# Editing a minibinder against a HicA family toxin

The target is a bacterial type II toxin-antitoxin system HicA family toxin.

Target sequence: MNPRKETIRLLEAHGFLLARHGGNHDIYFHPETRLTIPVKRHDFDEDDMRYILKEAKIDKNQMGKRKGKK

Starting binder: SSRRARRLFRRLDELGRELIRLIEEMKRSKDPERVNEEIYRIEDEIDRIINELKKLLGGRGKAVVDAIEDYFVKLTSESASIFYALIQQ

All structures and outcomes here are computed predictions, and none has been tested experimentally.

## Trial 1: Ile50Val and Ser81Asp

The predicted effect of Ile50Val with Ser81Asp on binding is negative. In the starting design, binder Ile50 grazes target Asn24, and binder Ser81 lies near target Phe29, Arg34 and Thr36. The variant cannot be placed reliably on the target, so its contacts offer no explanation. The starting design remains the baseline.

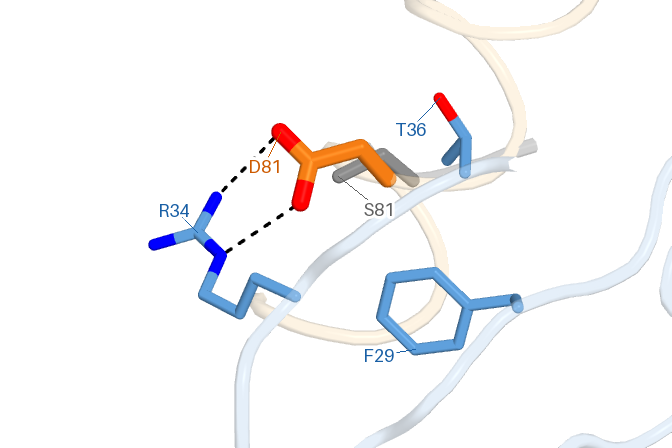
Ser81Asp, with the old side chain in gray, the new one in orange, and target Phe29, Arg34 and Thr36 in blue. Here and below, any dashes link polar atoms that lie close in one sampled model; the text counts only contacts that most of the models share.

## Trial 2: Glu69Asp and Ala80Val

Glu69Asp plus Ala80Val, both in helix 3, amounts to a predicted improvement. Binder Ala80 rests against target Arg20, whereas valine also reaches Ala19, Ile27 and Phe29 on the target's strands. That hydrophobic coverage plausibly outweighs the hydrogen bonds lost from binder Glu69 to target Asn24 and from binder Ser79 to target Arg20, though neither edit is isolated. Both enter the baseline.

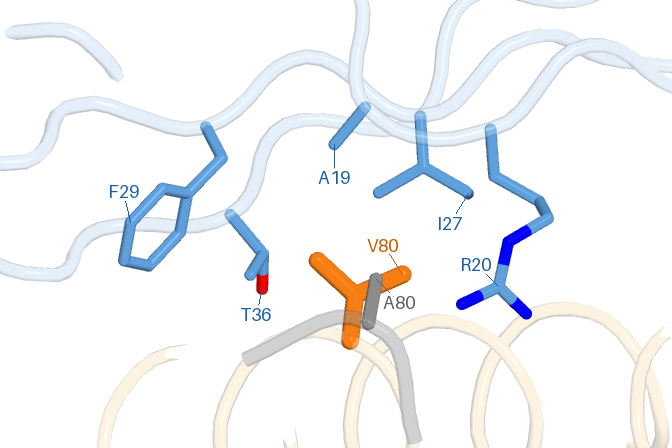
Ala80Val with target Ala19, Arg20, Ile27, Phe29 and Thr36.

## Trial 3: Ser77Val and Gln88Leu

Ser77Val with Gln88Leu appears to improve modelled binding. Binder position 77 goes from glancing contact to sitting against target Thr36 and Pro38. Binder position 88 trades a hydrogen bond to target Arg34 for contact with target Phe29 and Pro31. Nonpolar side chains seem to suit this face, and both are carried forward.

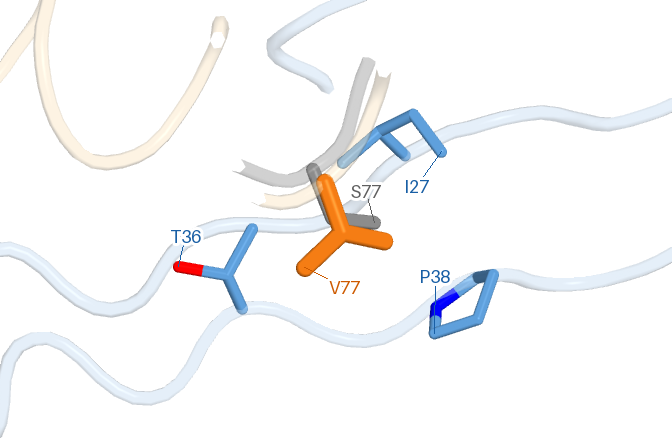
Ser77Val beside target Ile27, Thr36 and Pro38.

## Trial 4: Glu43Gln and Asn51Lys

Once Glu43Gln and Asn51Lys are introduced into helix 2, the binder is predicted to bind more weakly. The salt bridge from binder Glu43 to target Arg20 becomes an ordinary hydrogen bond, and binder position 51 loses its hydrogen bond to target Asn24. Either loss could be responsible, and neither edit is kept.

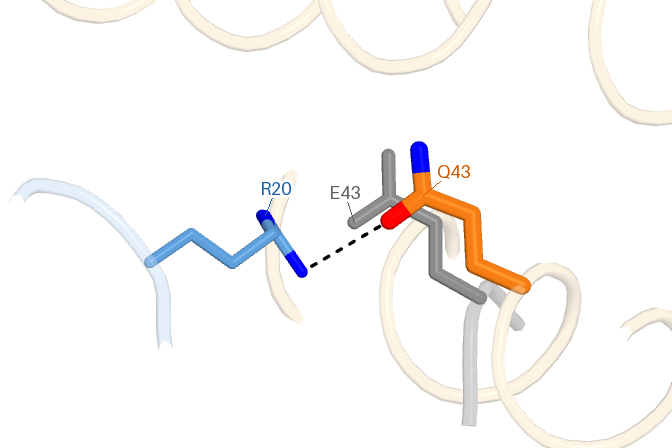
Glu43Gln beside target Arg20.

## Trial 5: Glu43Lys and Ala85Leu

Glu43Lys and Ala85Leu leave predicted affinity greatly diminished versus the baseline. No dependable bound structure emerges, but a lysine replacing a salt-bridge partner of target Arg20 would probably be repelled. Binder Ala85 only skims target Arg34, and leucine's contribution is unknown. The baseline stands.

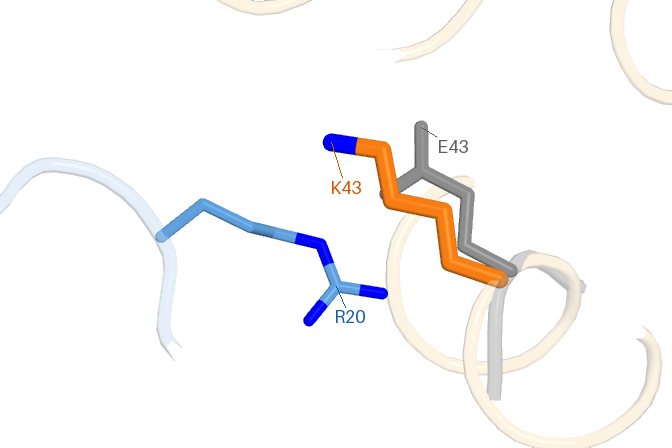
Glu43Lys near target Arg20, with the variant laid onto the earlier design's pose.

## Trial 6: Val73Ala and Thr76Glu

With Val73Ala and Thr76Glu on the binder, computed affinity increases relative to the baseline. Binder Glu76 keeps threonine's contact with target Ile27 and adds a salt bridge to target Arg20. Binder Ala73 stays against target His25 but releases target Pro38. Elsewhere, binder Lys62 pairs with target Asp43, while binder Leu88 leaves target Pro31. The added charge pairs may help, but credit cannot be split between the edits. Both join the baseline.

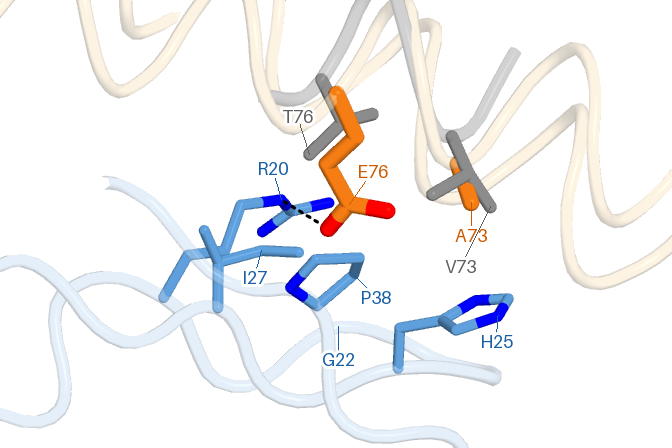
Thr76Glu and Val73Ala with target Arg20, His25, Ile27 and Pro38.

## Trial 7: Glu76Ala and Ser81Thr

The modelled effect of Glu76Ala with Ser81Thr is about neutral. Binder Ala76 retains target Ile27 but loses the Arg20 salt bridge. Hydrogen bonds appear from binder Thr81 to target Thr36 and from binder Tyr40 to the backbone of target Ala19. Either these compensate or that bridge matters little. The baseline is unchanged.

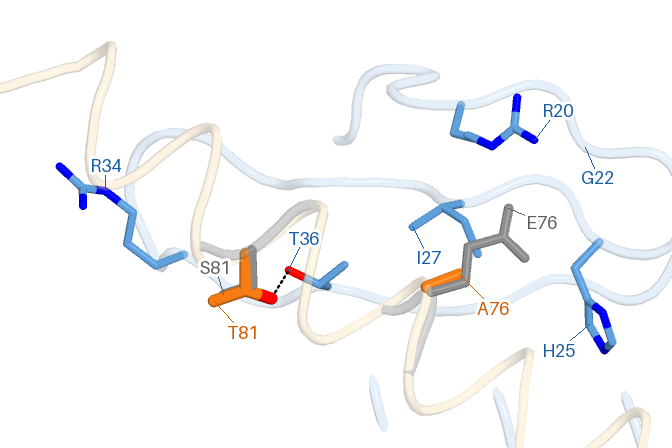
Glu76Ala and Ser81Thr with target Arg20, Ile27, Arg34 and Thr36.

## Trial 8: Lys30Pro and Tyr40Phe

Lys30Pro plus Tyr40Phe is a predicted setback. Binder position 30 sits in a loop and makes no lasting target contact either way. The binder's ring at 40 still meets target Arg20, although binder Glu43 fits less closely against that arginine. Proline may strain the loop, or the missing hydroxyl may matter. Both edits are dropped.

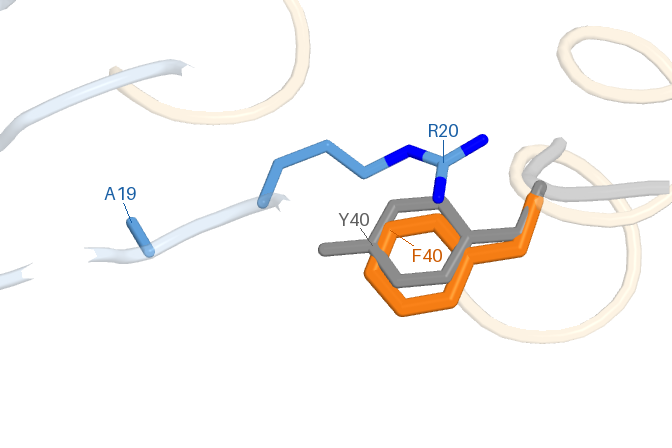
Tyr40Phe beside target Ala19 and Arg20.

## Trial 9: Asp69Glu and Leu88Phe

Asp69Glu with Leu88Phe appears to impair predicted binding severely. Binder Glu69 settles against target Asn24, binder Phe88 reaches target Pro31 as well as Phe29, and binder Ala85 meets target Arg34. The bridge from binder Lys62 to target Asp43 disappears, but the contacts hardly explain so large a drop. Neither edit is retained.

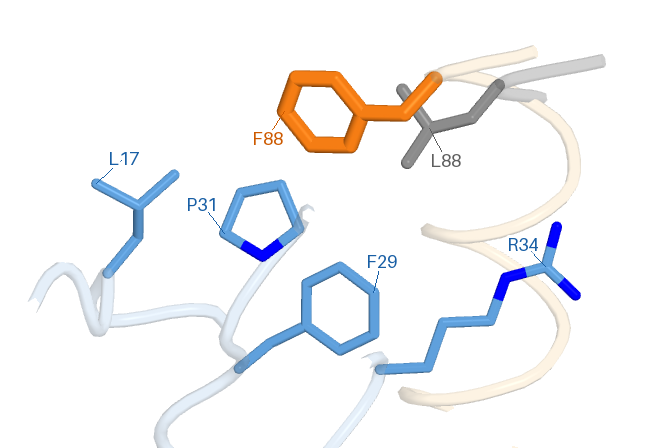
Leu88Phe with target Leu17, Phe29, Pro31 and Arg34.

## Trial 10: Asp44Phe and Ala73Gly

Once Asp44Phe and Ala73Gly are introduced, expected binding becomes much weaker. Binder position 44 exchanges a salt bridge with target Arg20 for contact with target loop residues Gly22 and Gly23. Binder Gly73 largely withdraws from target His25, and glycine may also destabilize helix 3. The baseline holds.

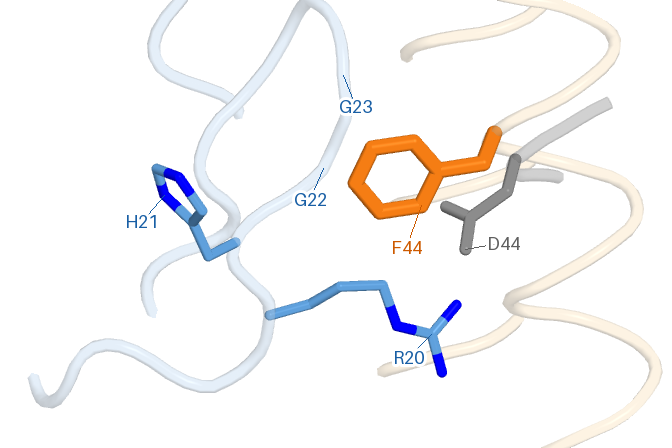
Asp44Phe with target Arg20, His21, Gly22 and Gly23.

## Trial 11: Val80Ile and Ser81Leu

Val80Ile and Ser81Leu leave computed affinity far below the baseline. Binder Ile80 gains target Ala19 and Phe29 while leaving Arg20, and binder Leu81 lies against target Arg34 and Thr36. However, binder Asn51 loses its hydrogen bond to target Asn24, and binder Tyr84 loses target Ala19. The extra bulk may shift how the binder sits. Both edits are discarded.

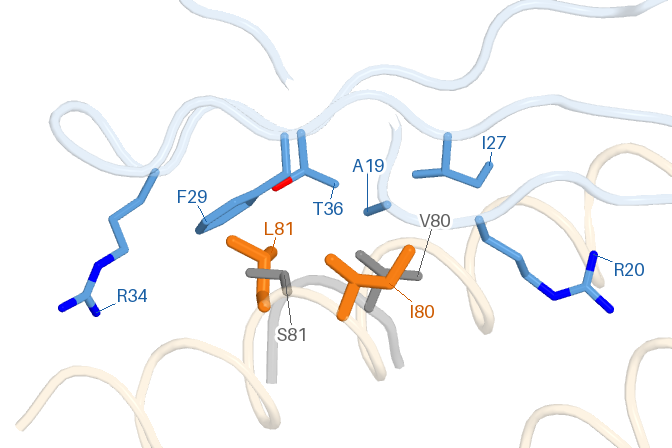
Val80Ile and Ser81Leu with target Ala19, Arg20, Ile27, Phe29, Arg34 and Thr36.

## Trial 12: Tyr40Phe and Glu43Asp

With Tyr40Phe and Glu43Asp on the binder, predicted affinity decreases. Binder Phe40 still touches target Arg20, and the shorter acid keeps its salt bridge but no longer lies along that arginine, suggesting that reach matters as well as charge. Binder Lys62 also loses its bridge to the target's own Asp43. The baseline stays.

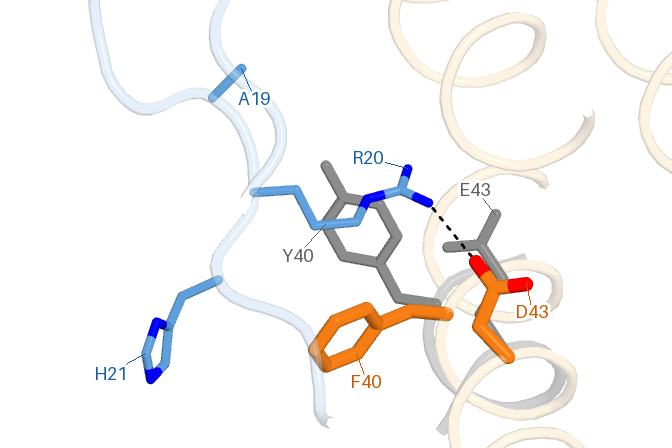
Tyr40Phe and Glu43Asp with target Ala19, Arg20 and His21.

## Trial 13: Tyr40Ala and Tyr84Ile

The predicted effect of Tyr40Ala with Tyr84Ile is strongly negative. Binder Ala40 scarcely reaches target Arg20, and binder Ile84 keeps target Phe29 but loses Ala19. Binder Leu88 also leaves target Phe29, and binder Lys62 loses its salt bridge. Removing both rings probably strips away useful surface contact. Neither edit is kept.

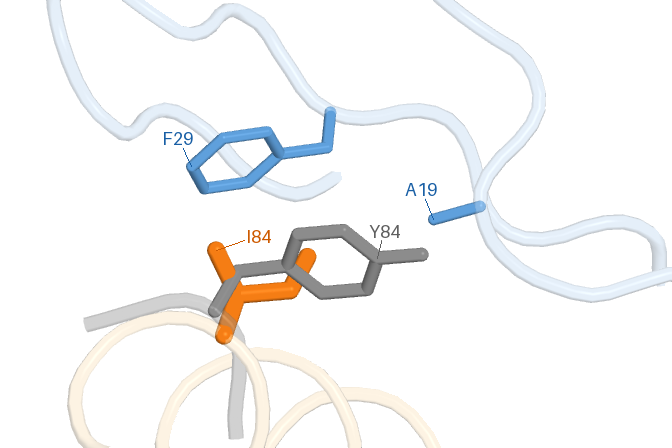
Tyr84Ile beside target Ala19 and Phe29.

## Trial 14: Glu37Arg and Tyr40Trp

Glu37Arg plus Tyr40Trp is a roughly neutral change in the predictions. Binder position 37 has no persistent target contact with either charge. Tryptophan lies against target Arg20 as tyrosine does, consistent with aromatic rings suiting arginine, while binder Val80 loses touch with that residue. The baseline is unchanged.

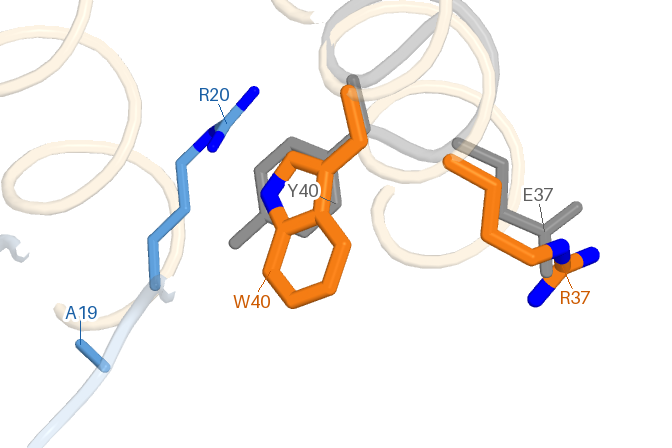
Tyr40Trp and Glu37Arg with target Ala19 and Arg20.

## Trial 15: Tyr40Trp and Lys62Arg

Tyr40Trp with Lys62Arg appears to have essentially no effect on modelled binding. Binder Trp40 again meets target Arg20 as binder Val80 leaves it, and binder Arg62 preserves the salt bridge to target Asp43. Each replacement seems to do its predecessor's job, and neither is adopted.

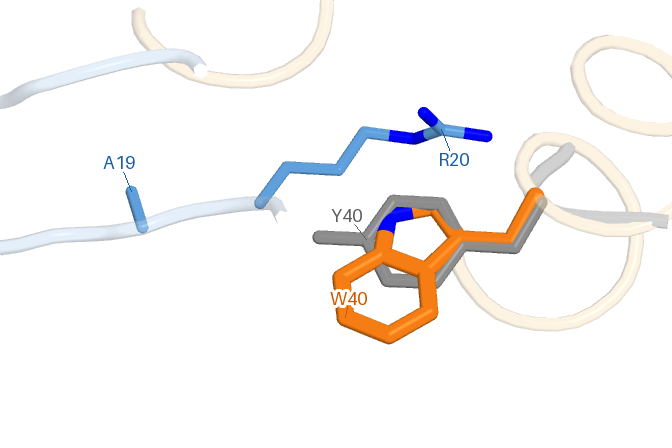
Tyr40Trp beside target Ala19 and Arg20.

## Trial 16: Lys54Leu and Val77Gln

Once Lys54Leu and Val77Gln are introduced, predicted binding becomes far weaker. Binder position 54 loses a faint contact with target Asn24. Binder Gln77 hydrogen-bonds to the side chain and backbone of target Thr36 but gives up target Ile27, while binder Asp44 loses its bridge to target Arg20. Polar bonds may be a poor substitute for valine's hydrophobic fit. The baseline stands.

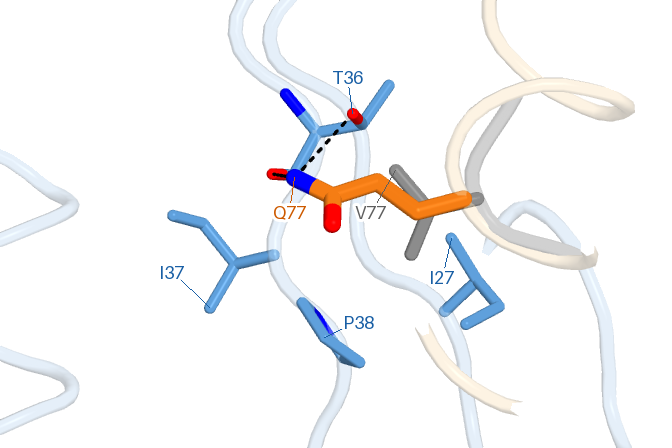
Val77Gln with target Ile27, Thr36, Ile37 and Pro38.

## Trial 17: Tyr40Asn and Glu76Ala

Tyr40Asn and Glu76Ala roughly retain the baseline's computed affinity. Binder Asn40 replaces ring contact with hydrogen bonding to target Arg20, while binder Ala76 keeps target Ile27 but loses the salt bridge. Evidently neither that ring nor that acid is indispensable. The edits are not carried forward.

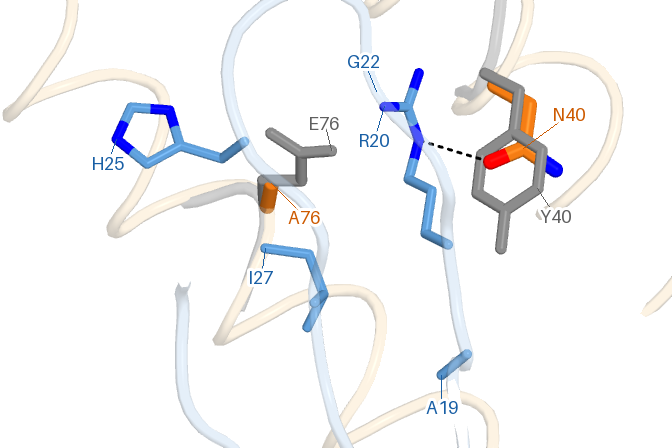
Glu76Ala and Tyr40Asn with target Ala19, Arg20, His25 and Ile27.

## Trial 18: Asp47Ser and Ser81Gln

With Asp47Ser and Ser81Gln on the binder, expected affinity falls below the baseline. Binder Ser47 still contacts target Gly23 and Asn24 but lacks aspartate's hydrogen bond to the Gly23 backbone. Binder Gln81 hydrogen-bonds to target Thr36, yet binder Asp44 and Lys62 lose their salt bridges. A loosened polar network is a plausible cause, and both edits are dropped.

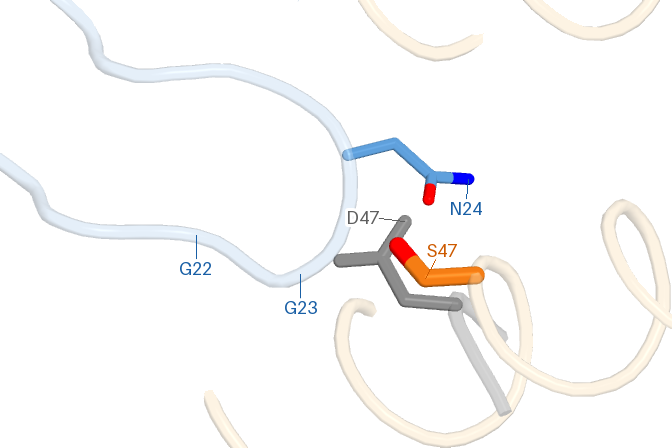
Asp47Ser beside target Gly22, Gly23 and Asn24.

## The final design

The best design is the baseline from trial 6, carrying Glu69Asp, Val73Ala, Thr76Glu, Ser77Val, Ala80Val and Gln88Leu. It is predicted to bind far better than the start, with a confidently modelled interface.

Final binder: SSRRARRLFRRLDELGRELIRLIEEMKRSKDPERVNEEIYRIEDEIDRIINELKKLLGGRGKAVVDAIDDYFAKLEVESVSIFYALILQ

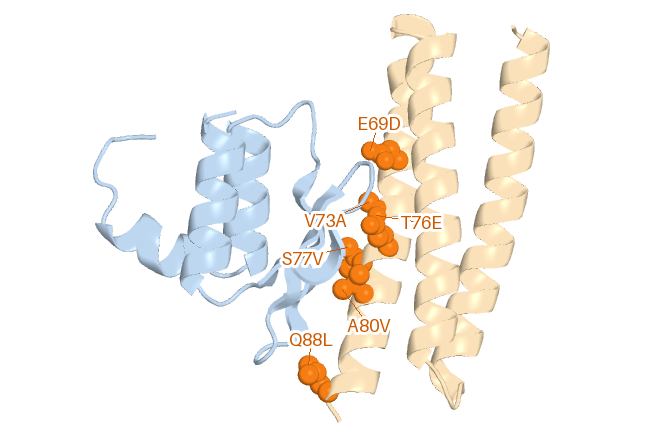
The final complex, with the target pale blue, the binder pale orange and side chains that differ from the start as orange spheres.

## What this target wants from a binder

The predictions favor acidic side chains around target Arg20, supplied by binder Glu43 and Asp44, with Glu76 more replaceable. Binder position 40 meets the same arginine and accepts tyrosine, tryptophan or, alongside Ala76, asparagine. The target's loops take polar partners: binder Asp47 and Asn51 for target Gly23 and Asn24, and lysine or arginine at binder position 62 for target Asp43.

Across the target's strands, the predictions favor compact nonpolar residues at binder Ala73, Val77 and Val80, with binder Tyr84 and Leu88 covering target Phe29.

Because the edits come in pairs, the warnings are tentative. On the binder, the predictions disfavor reversing, removing or shortening the acid at 43, glycine at 73, glutamine at 77, extra bulk at 80 and 81 together, phenylalanine at 40, 44 or 88, and losing the rings at 40 and 84 together. Added contacts alone do not ensure better predicted binding, especially when existing ones are displaced.